# Tuning a nanobody against a Corynebacterium DUF1902 protein

A leucine at the end of a helix was the landmark of this site on the DUF1902 domain-containing protein from Corynebacterium. It had an arginine on one side and, on the other, a loop carrying a phenylalanine, a proline and a glutamate. All structures and outcomes here were computed, and none was measured at the bench.

Target sequence: MNRFTATVEYSSGWWVGQLEEDAGVIVQARSVEQLRNEFREALRLFPELTAHPATAHIEITVVGEAGGAGSTS

Starting nanobody: EVQLVESGGGLVQPGGSLTLSCAASGFTFSDYVMAWYRQAPGKKRELVAGISIDGDPLYMDSVKGRFTISRDNAKNSVYLQMNSLRAEDTAVYYCAARNRAEGGKQYWGQGTLVTVSS

Predicted starting complex, target first:
């Protein structure tokens, strides 16, 4: 399945996210929506993770202070 | 033994330019995706730019249009040309190498510090 789970957090004006499936896929953006697009762009570098990076489904899990950003799947 | 050695970091003024180099050894360089990451003080490490085994570059939105990644397979080296530097580009920059056959295992260099300050 072309699905990935990203752990994201907000820091100093930027959202930073990292894939759970691969610790080397770490991106940042000004918004969570842009972050999802940055993940898809970054996946273009890693064809072993997906053959279809532009259509990858990115599940976002926001972290930070416990429970503060909501944990929705 | 895989080794990645970054060089070229330093102090530079806002609006300035700097070229980072990463010399690789211990693996077949042309089989590896090469990338530059950075970690600013108090922040998580993040991808900045990468270059595929076919030489196709990719840039994160925060550096697009200002940074250029390139590779020279004959010299086992990857480069990051950084132009129009800003204070937020201040970070330790890391070279990384990744072979798709290893399921996401990624090799890291020691890092080179880039400080953008007046």
């Amino acid at each position: 399945m072309n699905r990935f789970t990203a752990t994201v957090e907000y820091s100093s004006g930027w959202w930073v996210g990292q894939l759970e499936e691969d610790a080397g896929v770490i991106v940042q953006a000004r918004s969570v929506e842009q972050l999802r697009n940055e993940f898809r762009e970054a996946l273009r570098l890693f064809p072993e993770l997906t053959a279809h990076p532009a259509t990858a489904h990115i599940e976002i899990t926001v972290v930070g202070e416990a429970g503060g950003a909501g944990s929705t799947s | 033994e895989v080794q990645l050695v970054e060089s070229g970091g330093g102090l530079v003024q806002p609006g300035g330019s700097l070229t980072l180099s990463c010399a690789a050894s211990g693996f077949t360089f042309s089989d590896y995706v090469m990338a530059w990451y950075r970690q600013a003080p108090g922040k998580k490490r993040e991808l900045v730019a990468g270059i595929s085994i076919d030489g196709d570059p990719l840039y994160m939105d925060s550096v697009k249009g200002r940074f250029t990644i390139s590779r020279d397979n004959a010299k086992n080296s990857v480069y990051l040309q950084m132009n129009s530097l800003r204070a937020e580009d201040t970070a330790v920059y890391y070279c990384a190498a990744r072979n798709r056959a290893e399921g996401g295992k990624q090799y890291w260099g020691q890092g080179t510090l880039v400080t953008v300050s007046s």

Numbering is sequential along each chain and follows no antibody scheme. In the starting model, that leucine, target Leu45, lay against the binder's Val33, Leu47 and Leu58. The binder's framework made hydrogen bonds to target Gly24, Ile26 and Gln28, while CDR3 reached target Asp22, Phe46 and Glu48. Each candidate was made from, and compared with, the best design so far, which I'll call the parent.

## CDR2 at the helix and CDR3 at the loops

In silico, the G50F candidate's affinity fell far below the parent's. Binder Gly50, in CDR2, had only grazed target Leu45, and the phenylalanine version could not be placed reliably. A glycine beside a hydrophobic residue can look like a cavity to fill, but it can also mark a spot where the chains approach too closely for a side chain.

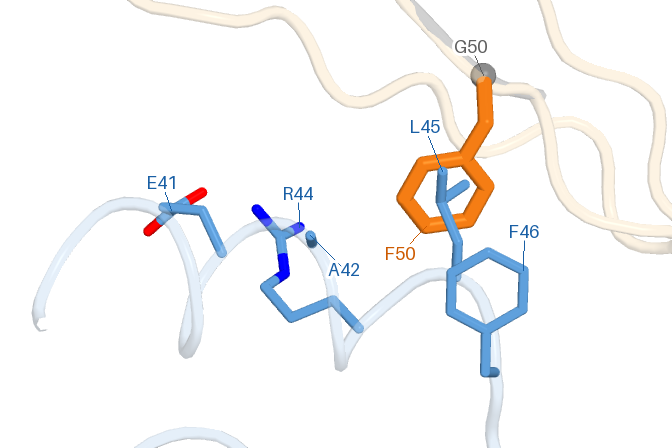
G50F laid onto the parent's pose near target Glu41, Ala42, Arg44, Leu45 and Phe46, with the old side chain gray, the new one orange and target residues blue. The close-ups each come from a single predicted structure, whose polar contacts are dashed; the text goes by what most predictions agree on, which may be fewer bonds.

The G50N candidate was predicted to bind much worse. Asparagine is smaller than phenylalanine and polar, yet it too left no trustworthy pose where glycine had brushed target Leu45. That suggested the trouble went beyond the aromatic ring.

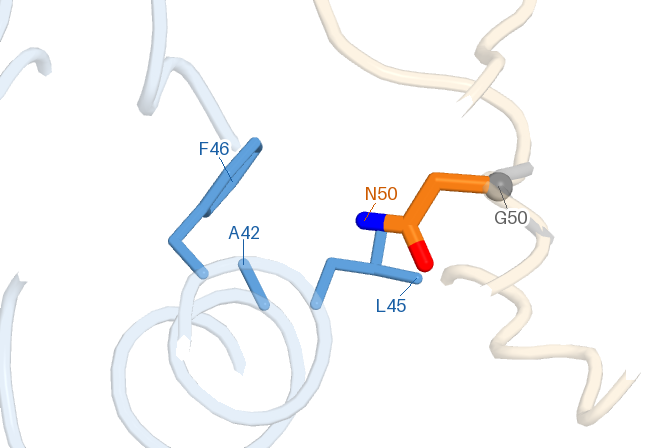
G50N laid onto the parent's pose, beside target Ala42, Leu45 and Phe46.

With R98H in place, the binder appeared to underperform the parent in the model. Arg98, in CDR3, had formed salt bridges with target Asp22 and Glu48 while resting against Phe46. Histidine is shorter and mostly uncharged at neutral pH, so it probably served these acids poorly, though its own placement was uncertain.

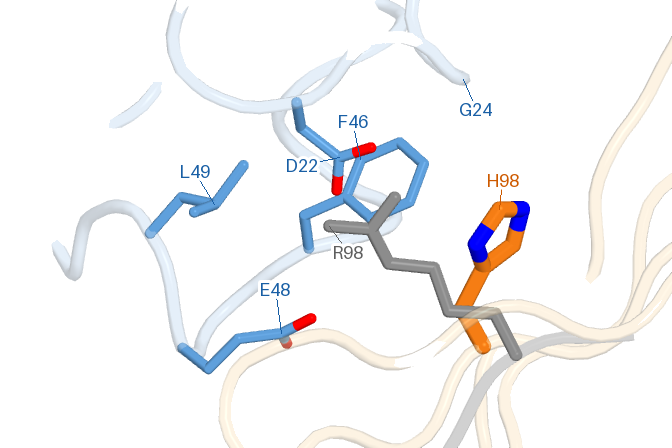
R98H among target Asp22, Gly24, Phe46, Glu48 and Leu49.

When it came to G50E, computed binding got much worse. No dependable pose replaced glycine's light touch on target Leu45. Glutamate would add both bulk and a charge that is costly to bury, but lack of room was the simplest explanation covering phenylalanine and asparagine too.

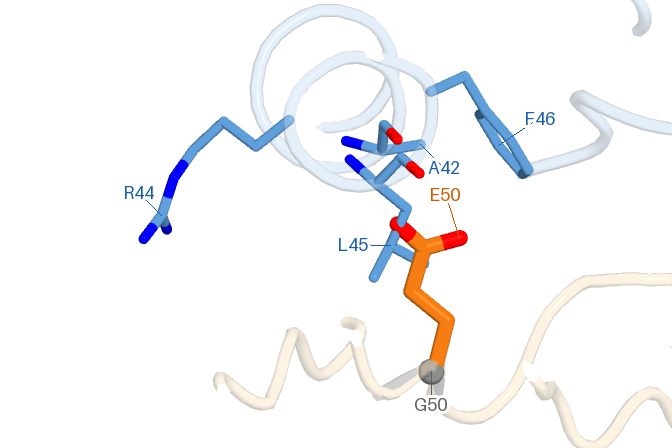
G50E laid onto the parent's pose, beside target Ala42, Arg44, Leu45 and Phe46.

Following V33W and L58Y together, the target was expected to be bound less well than by the parent. Val33 in CDR1 had touched target Leu45, and Leu58 in CDR2 had lain across Glu41, Ala42, Arg44 and Leu45 of the target helix. The large aromatics may have crowded that surface, but the pose was uncertain and neither change could be blamed alone.

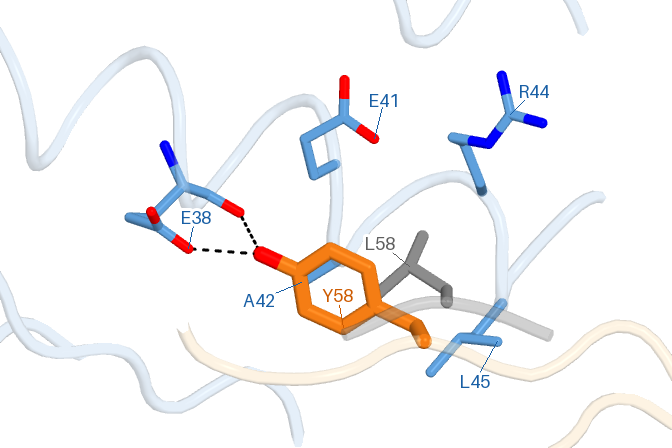
L58Y beside target Glu38, Glu41, Ala42, Arg44 and Leu45.

Introducing R98M gave much looser predicted binding. Methionine keeps a long, flexible chain that might cover target Phe46, but it cannot reproduce arginine's salt bridges to target Asp22 and Glu48. With no reliable pose to inspect, I inferred that hydrophobic length alone was insufficient.

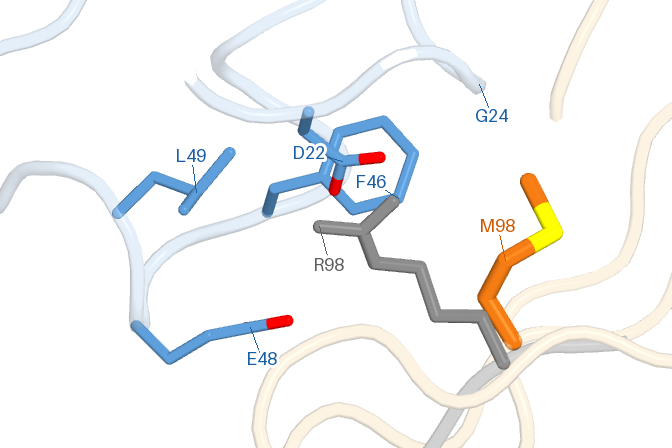
R98M with target Asp22, Gly24, Phe46, Glu48 and Leu49.

The computed affinity of the candidate combining R98Y and G104D declined sharply, and its pose was unresolved. Binder Gly104 had sat at the fringe of target Asp22 and Glu48, the same acids that paired with Arg98. Removing a positive charge and adding a negative one there plausibly turned attraction into repulsion, although the effects could not be separated.

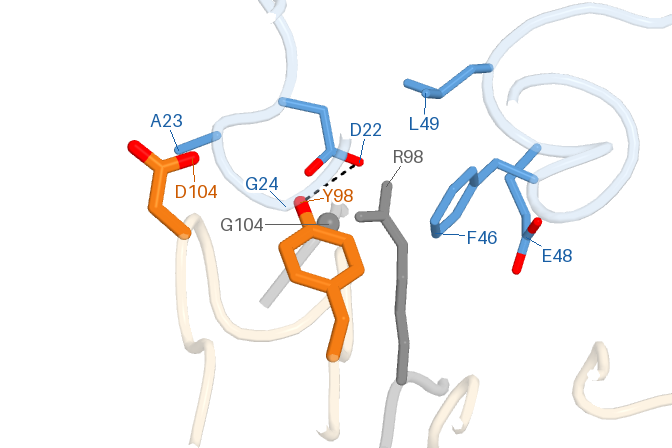
R98Y and G104D near target Asp22, Phe46 and Glu48.

The L58V candidate was predicted to bind better, and it became the parent. Valine kept leucine's contacts with target Glu41, Arg44 and Leu45 and gave up the one with Ala42. A shorter, beta-branched side chain may have let CDR2 settle more comfortably against the helix. Touching more residues does not necessarily mean fitting better.

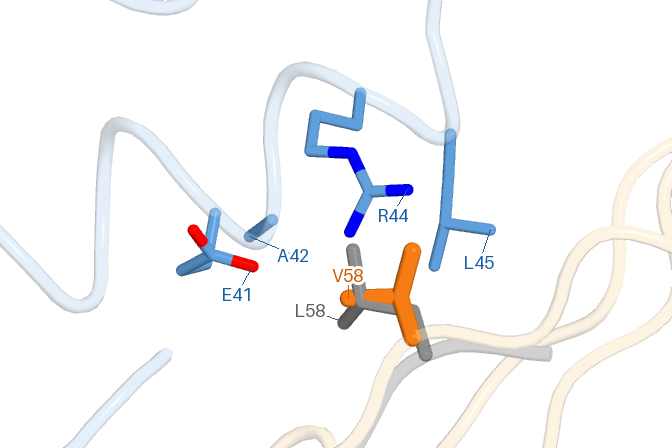
L58V against target Glu41, Ala42, Arg44 and Leu45.

## CDR3 around target Glu48

With A101R and G103P in place, the modelled binder appeared to outbind the parent, and both changes were carried forward. Neither Ala101 nor Gly103 had held a steady contact with the target. Pro103 now rested against target Glu48, while Arg101 still had no lasting partner. Proline may have stiffened the loop, and arginine may have suited the acidic surroundings from a distance, but no candidate isolated either.

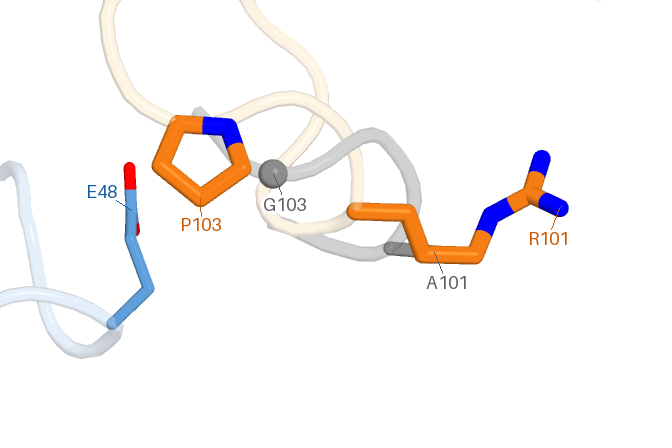
G103P and A101R with target Glu48.

As for R98N, predicted binding got much worse. Asparagine still touched target Phe46, but the salt bridges to Asp22 and Glu48 were gone, and binder Leu47 also lost its contact with target Leu45. Reaching the phenylalanine was apparently only part of arginine's job.

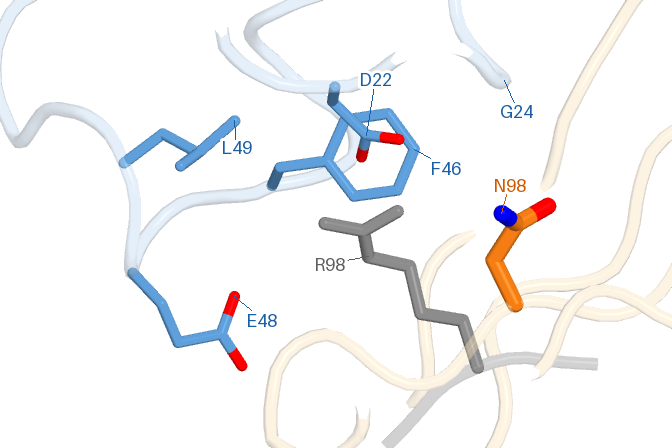
R98N near target Asp22, Gly24, Phe46, Glu48 and Leu49.

## The end of the helix and the adjoining loop

Following S52L, the target was expected to be bound better than by the parent, so Leu52 was kept. Serine at this CDR2 position had hardly reached target Leu45, whereas leucine packed against it. Binder Asp56 also gained a salt bridge to target Arg44. Covering a hydrophobic side chain with another likely helped, and the new charge pair may have added to that.

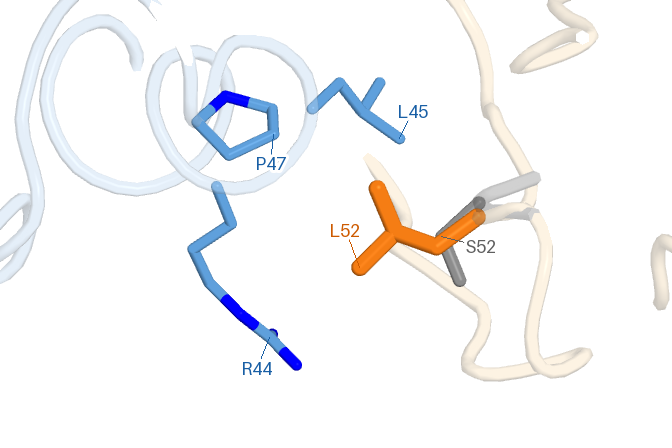
S52L beside target Arg44, Leu45 and Pro47.

Introducing V58L, a return to the starting residue, gave much looser computed binding. Leucine kept valine's contacts with target Arg44 and Leu45 but lost Glu41, while binder Met60 picked up target Glu38. The extra carbon may have nudged the binder along the helix. The direction agreed with the earlier comparison of these residues.

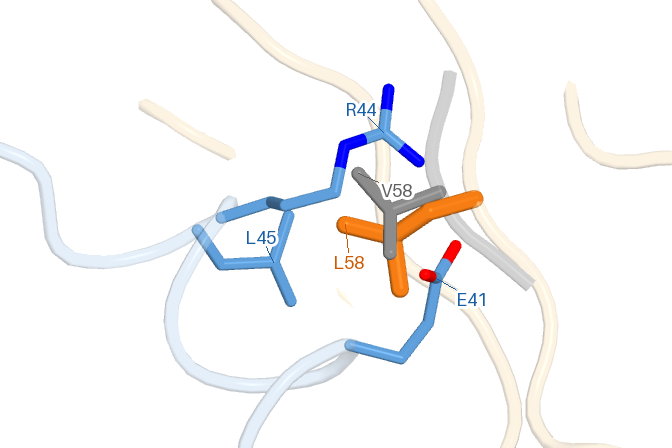
V58L against target Glu41, Arg44 and Leu45.

In silico, the R100P candidate's affinity improved, making it the new parent. Proline leaned on target Glu48 just as arginine had. The difference showed at binder Arg98, which gained a hydrogen bond to the backbone of target Leu45 and let go of Asp22. Proline's restricted backbone may have reshaped CDR3 to favor that arrangement, and the Asp22 salt bridge seemed dispensable within it.

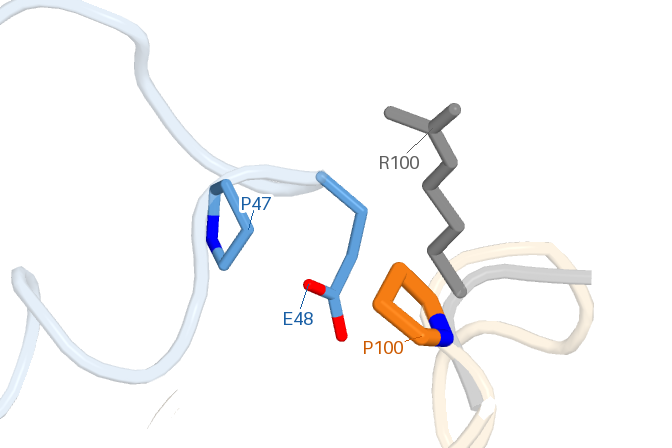
R100P beside target Pro47 and Glu48.

The G50Y candidate was predicted to bind far worse. Glycine had still been just within reach of target Leu45, and tyrosine produced no credible pose. The changes accumulated elsewhere had apparently opened no room for a ring here.

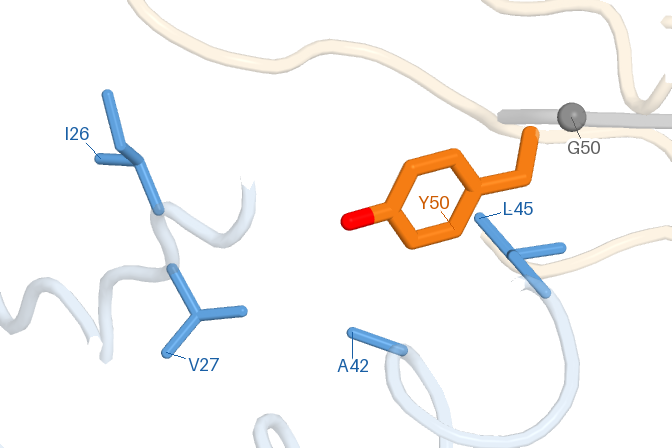
G50Y with target Ile26, Val27, Ala42 and Leu45.

With V58M and P100N in place, the modelled binder fell far short of the parent. Val58, which by now touched target Arg44 and Leu45, gave way to a methionine touching Glu41, Ala42 and Leu45, and binder Met60 gained a contact with target Val27. Asn100 still met target Glu48 but lacked proline's rigidity. A longer side chain on the helix, a looser CDR3, or both could have been responsible.

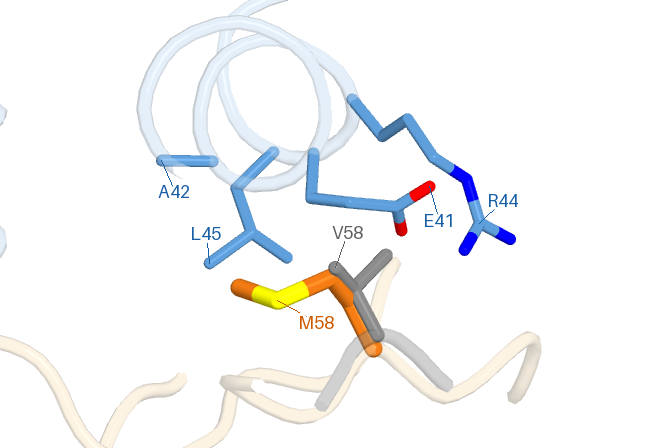
V58M against target Glu41, Ala42, Arg44 and Leu45.

When it came to V58L with E102R, computed binding got much worse. Leucine touched target Arg44 and Leu45 as valine had, and binder position 102 had no stable contact before or after, so the contacts did not explain the drop. Leucine's earlier showing made it a suspect, but E102R was never tried alone.

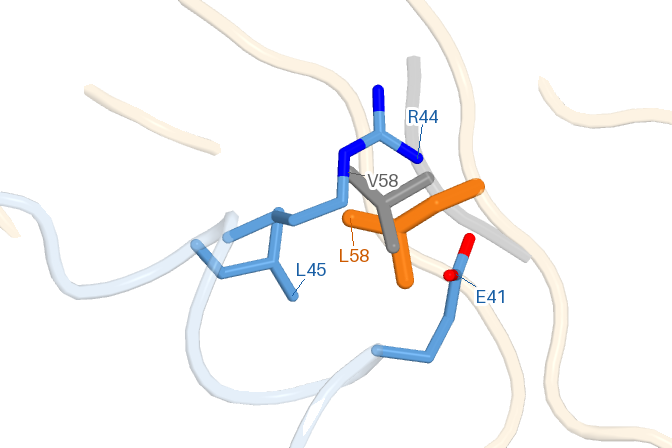
V58L beside target Glu41, Arg44 and Leu45.

Following I53L and R98F, the target was expected to be bound far less well. Binder position 53 made no lasting contact with either side chain. Phe98 kept the contact with target Phe46 but lost the Glu48 salt bridge and the hydrogen bond to Leu45's backbone. That loss was the likelier cause, given the other replacements of Arg98, though a contribution from I53L could not be excluded.

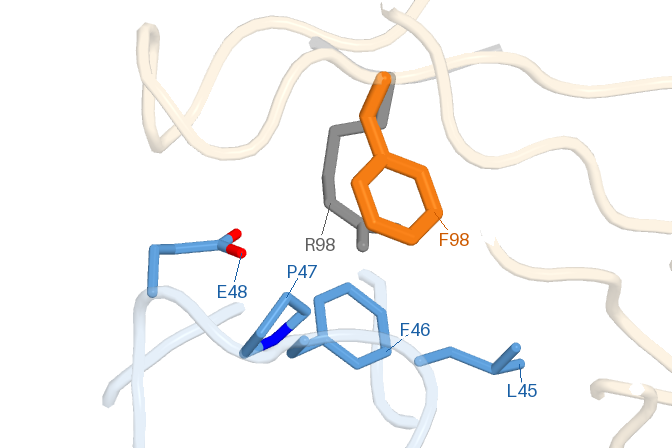
R98F among target Leu45, Phe46, Pro47 and Glu48.

Introducing Y59F left predicted binding about steady, and the parent was retained. Binder Tyr59 had only skimmed target Glu41, and phenylalanine made no persistent contact. The hydroxyl seemed to contribute little.

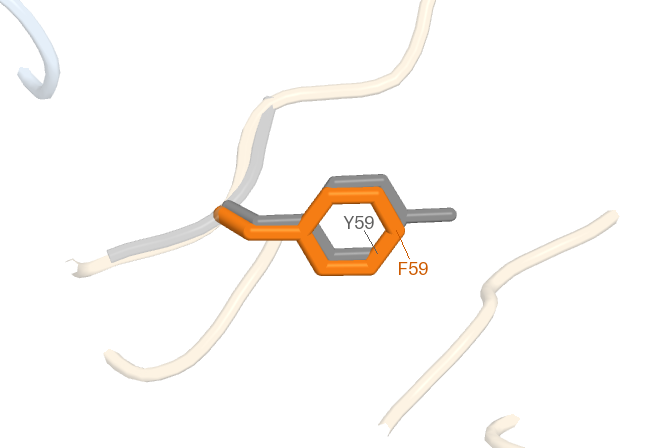
Y59F, with no target residue close enough to be drawn.

## The whole interface

The best design overall carried S52L, L58V, R100P, A101R and G103P. It was predicted to bind far better than the start, and its interface was modelled with confidence.

Final nanobody: EVQLVESGGGLVQPGGSLTLSCAASGFTFSDYVMAWYRQAPGKKRELVAGILIDGDPVYMDSVKGRFTISRDNAKNSVYLQMNSLRAEDTAVYYCAARNPREPGKQYWGQGTLVTVSS

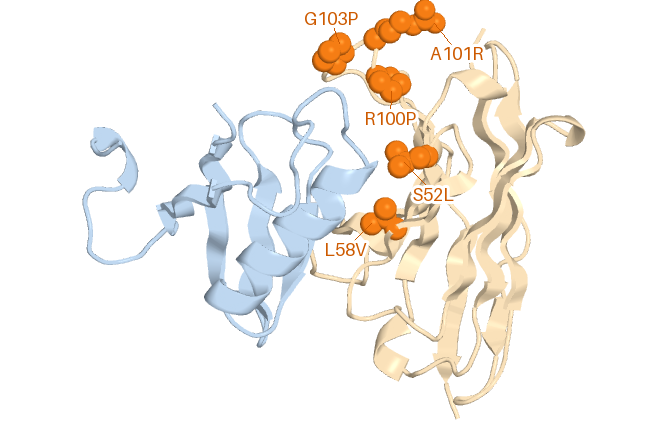
The final complex, with the target pale blue, the binder pale orange and the side chains that differ from the start as orange spheres.

Much of this interface came from the binder's framework. Tyr37 hydrogen-bonded to the backbone of target Gly24, Glu46 to target Gln28, and the backbone of Leu47 to that of target Ile26. Binder Lys44 paired with target Glu9, and binder Met60 lay on target Glu41 and Ala42. Binder Asp61 made a backbone hydrogen bond to target Glu38 despite their like charges. None of these positions was varied, so their preferences remained untested.

At the helix, the predictions favored a close-fitting aliphatic cover for target Leu45, formed by binder Val33, Leu47, Leu52 and Val58, with Asp56 pairing with target Arg44 alongside. The preferred size depended on the position. Leucine beat serine at 52, compact valine beat leucine at 58, and glycine beat every aromatic, polar or acidic replacement tried at 50.

At the adjoining loop, they favored arginine at binder position 98, where a single side chain could lie against target Phe46, pair with Glu48 and hydrogen-bond to the backbone of Leu45. They also favored prolines against target Glu48, at binder position 100 and, in company with Arg101, at 103. The changes to avoid, on these predictions, were adding bulk at 50, going larger than valine at 58, and giving up the arginine at 98.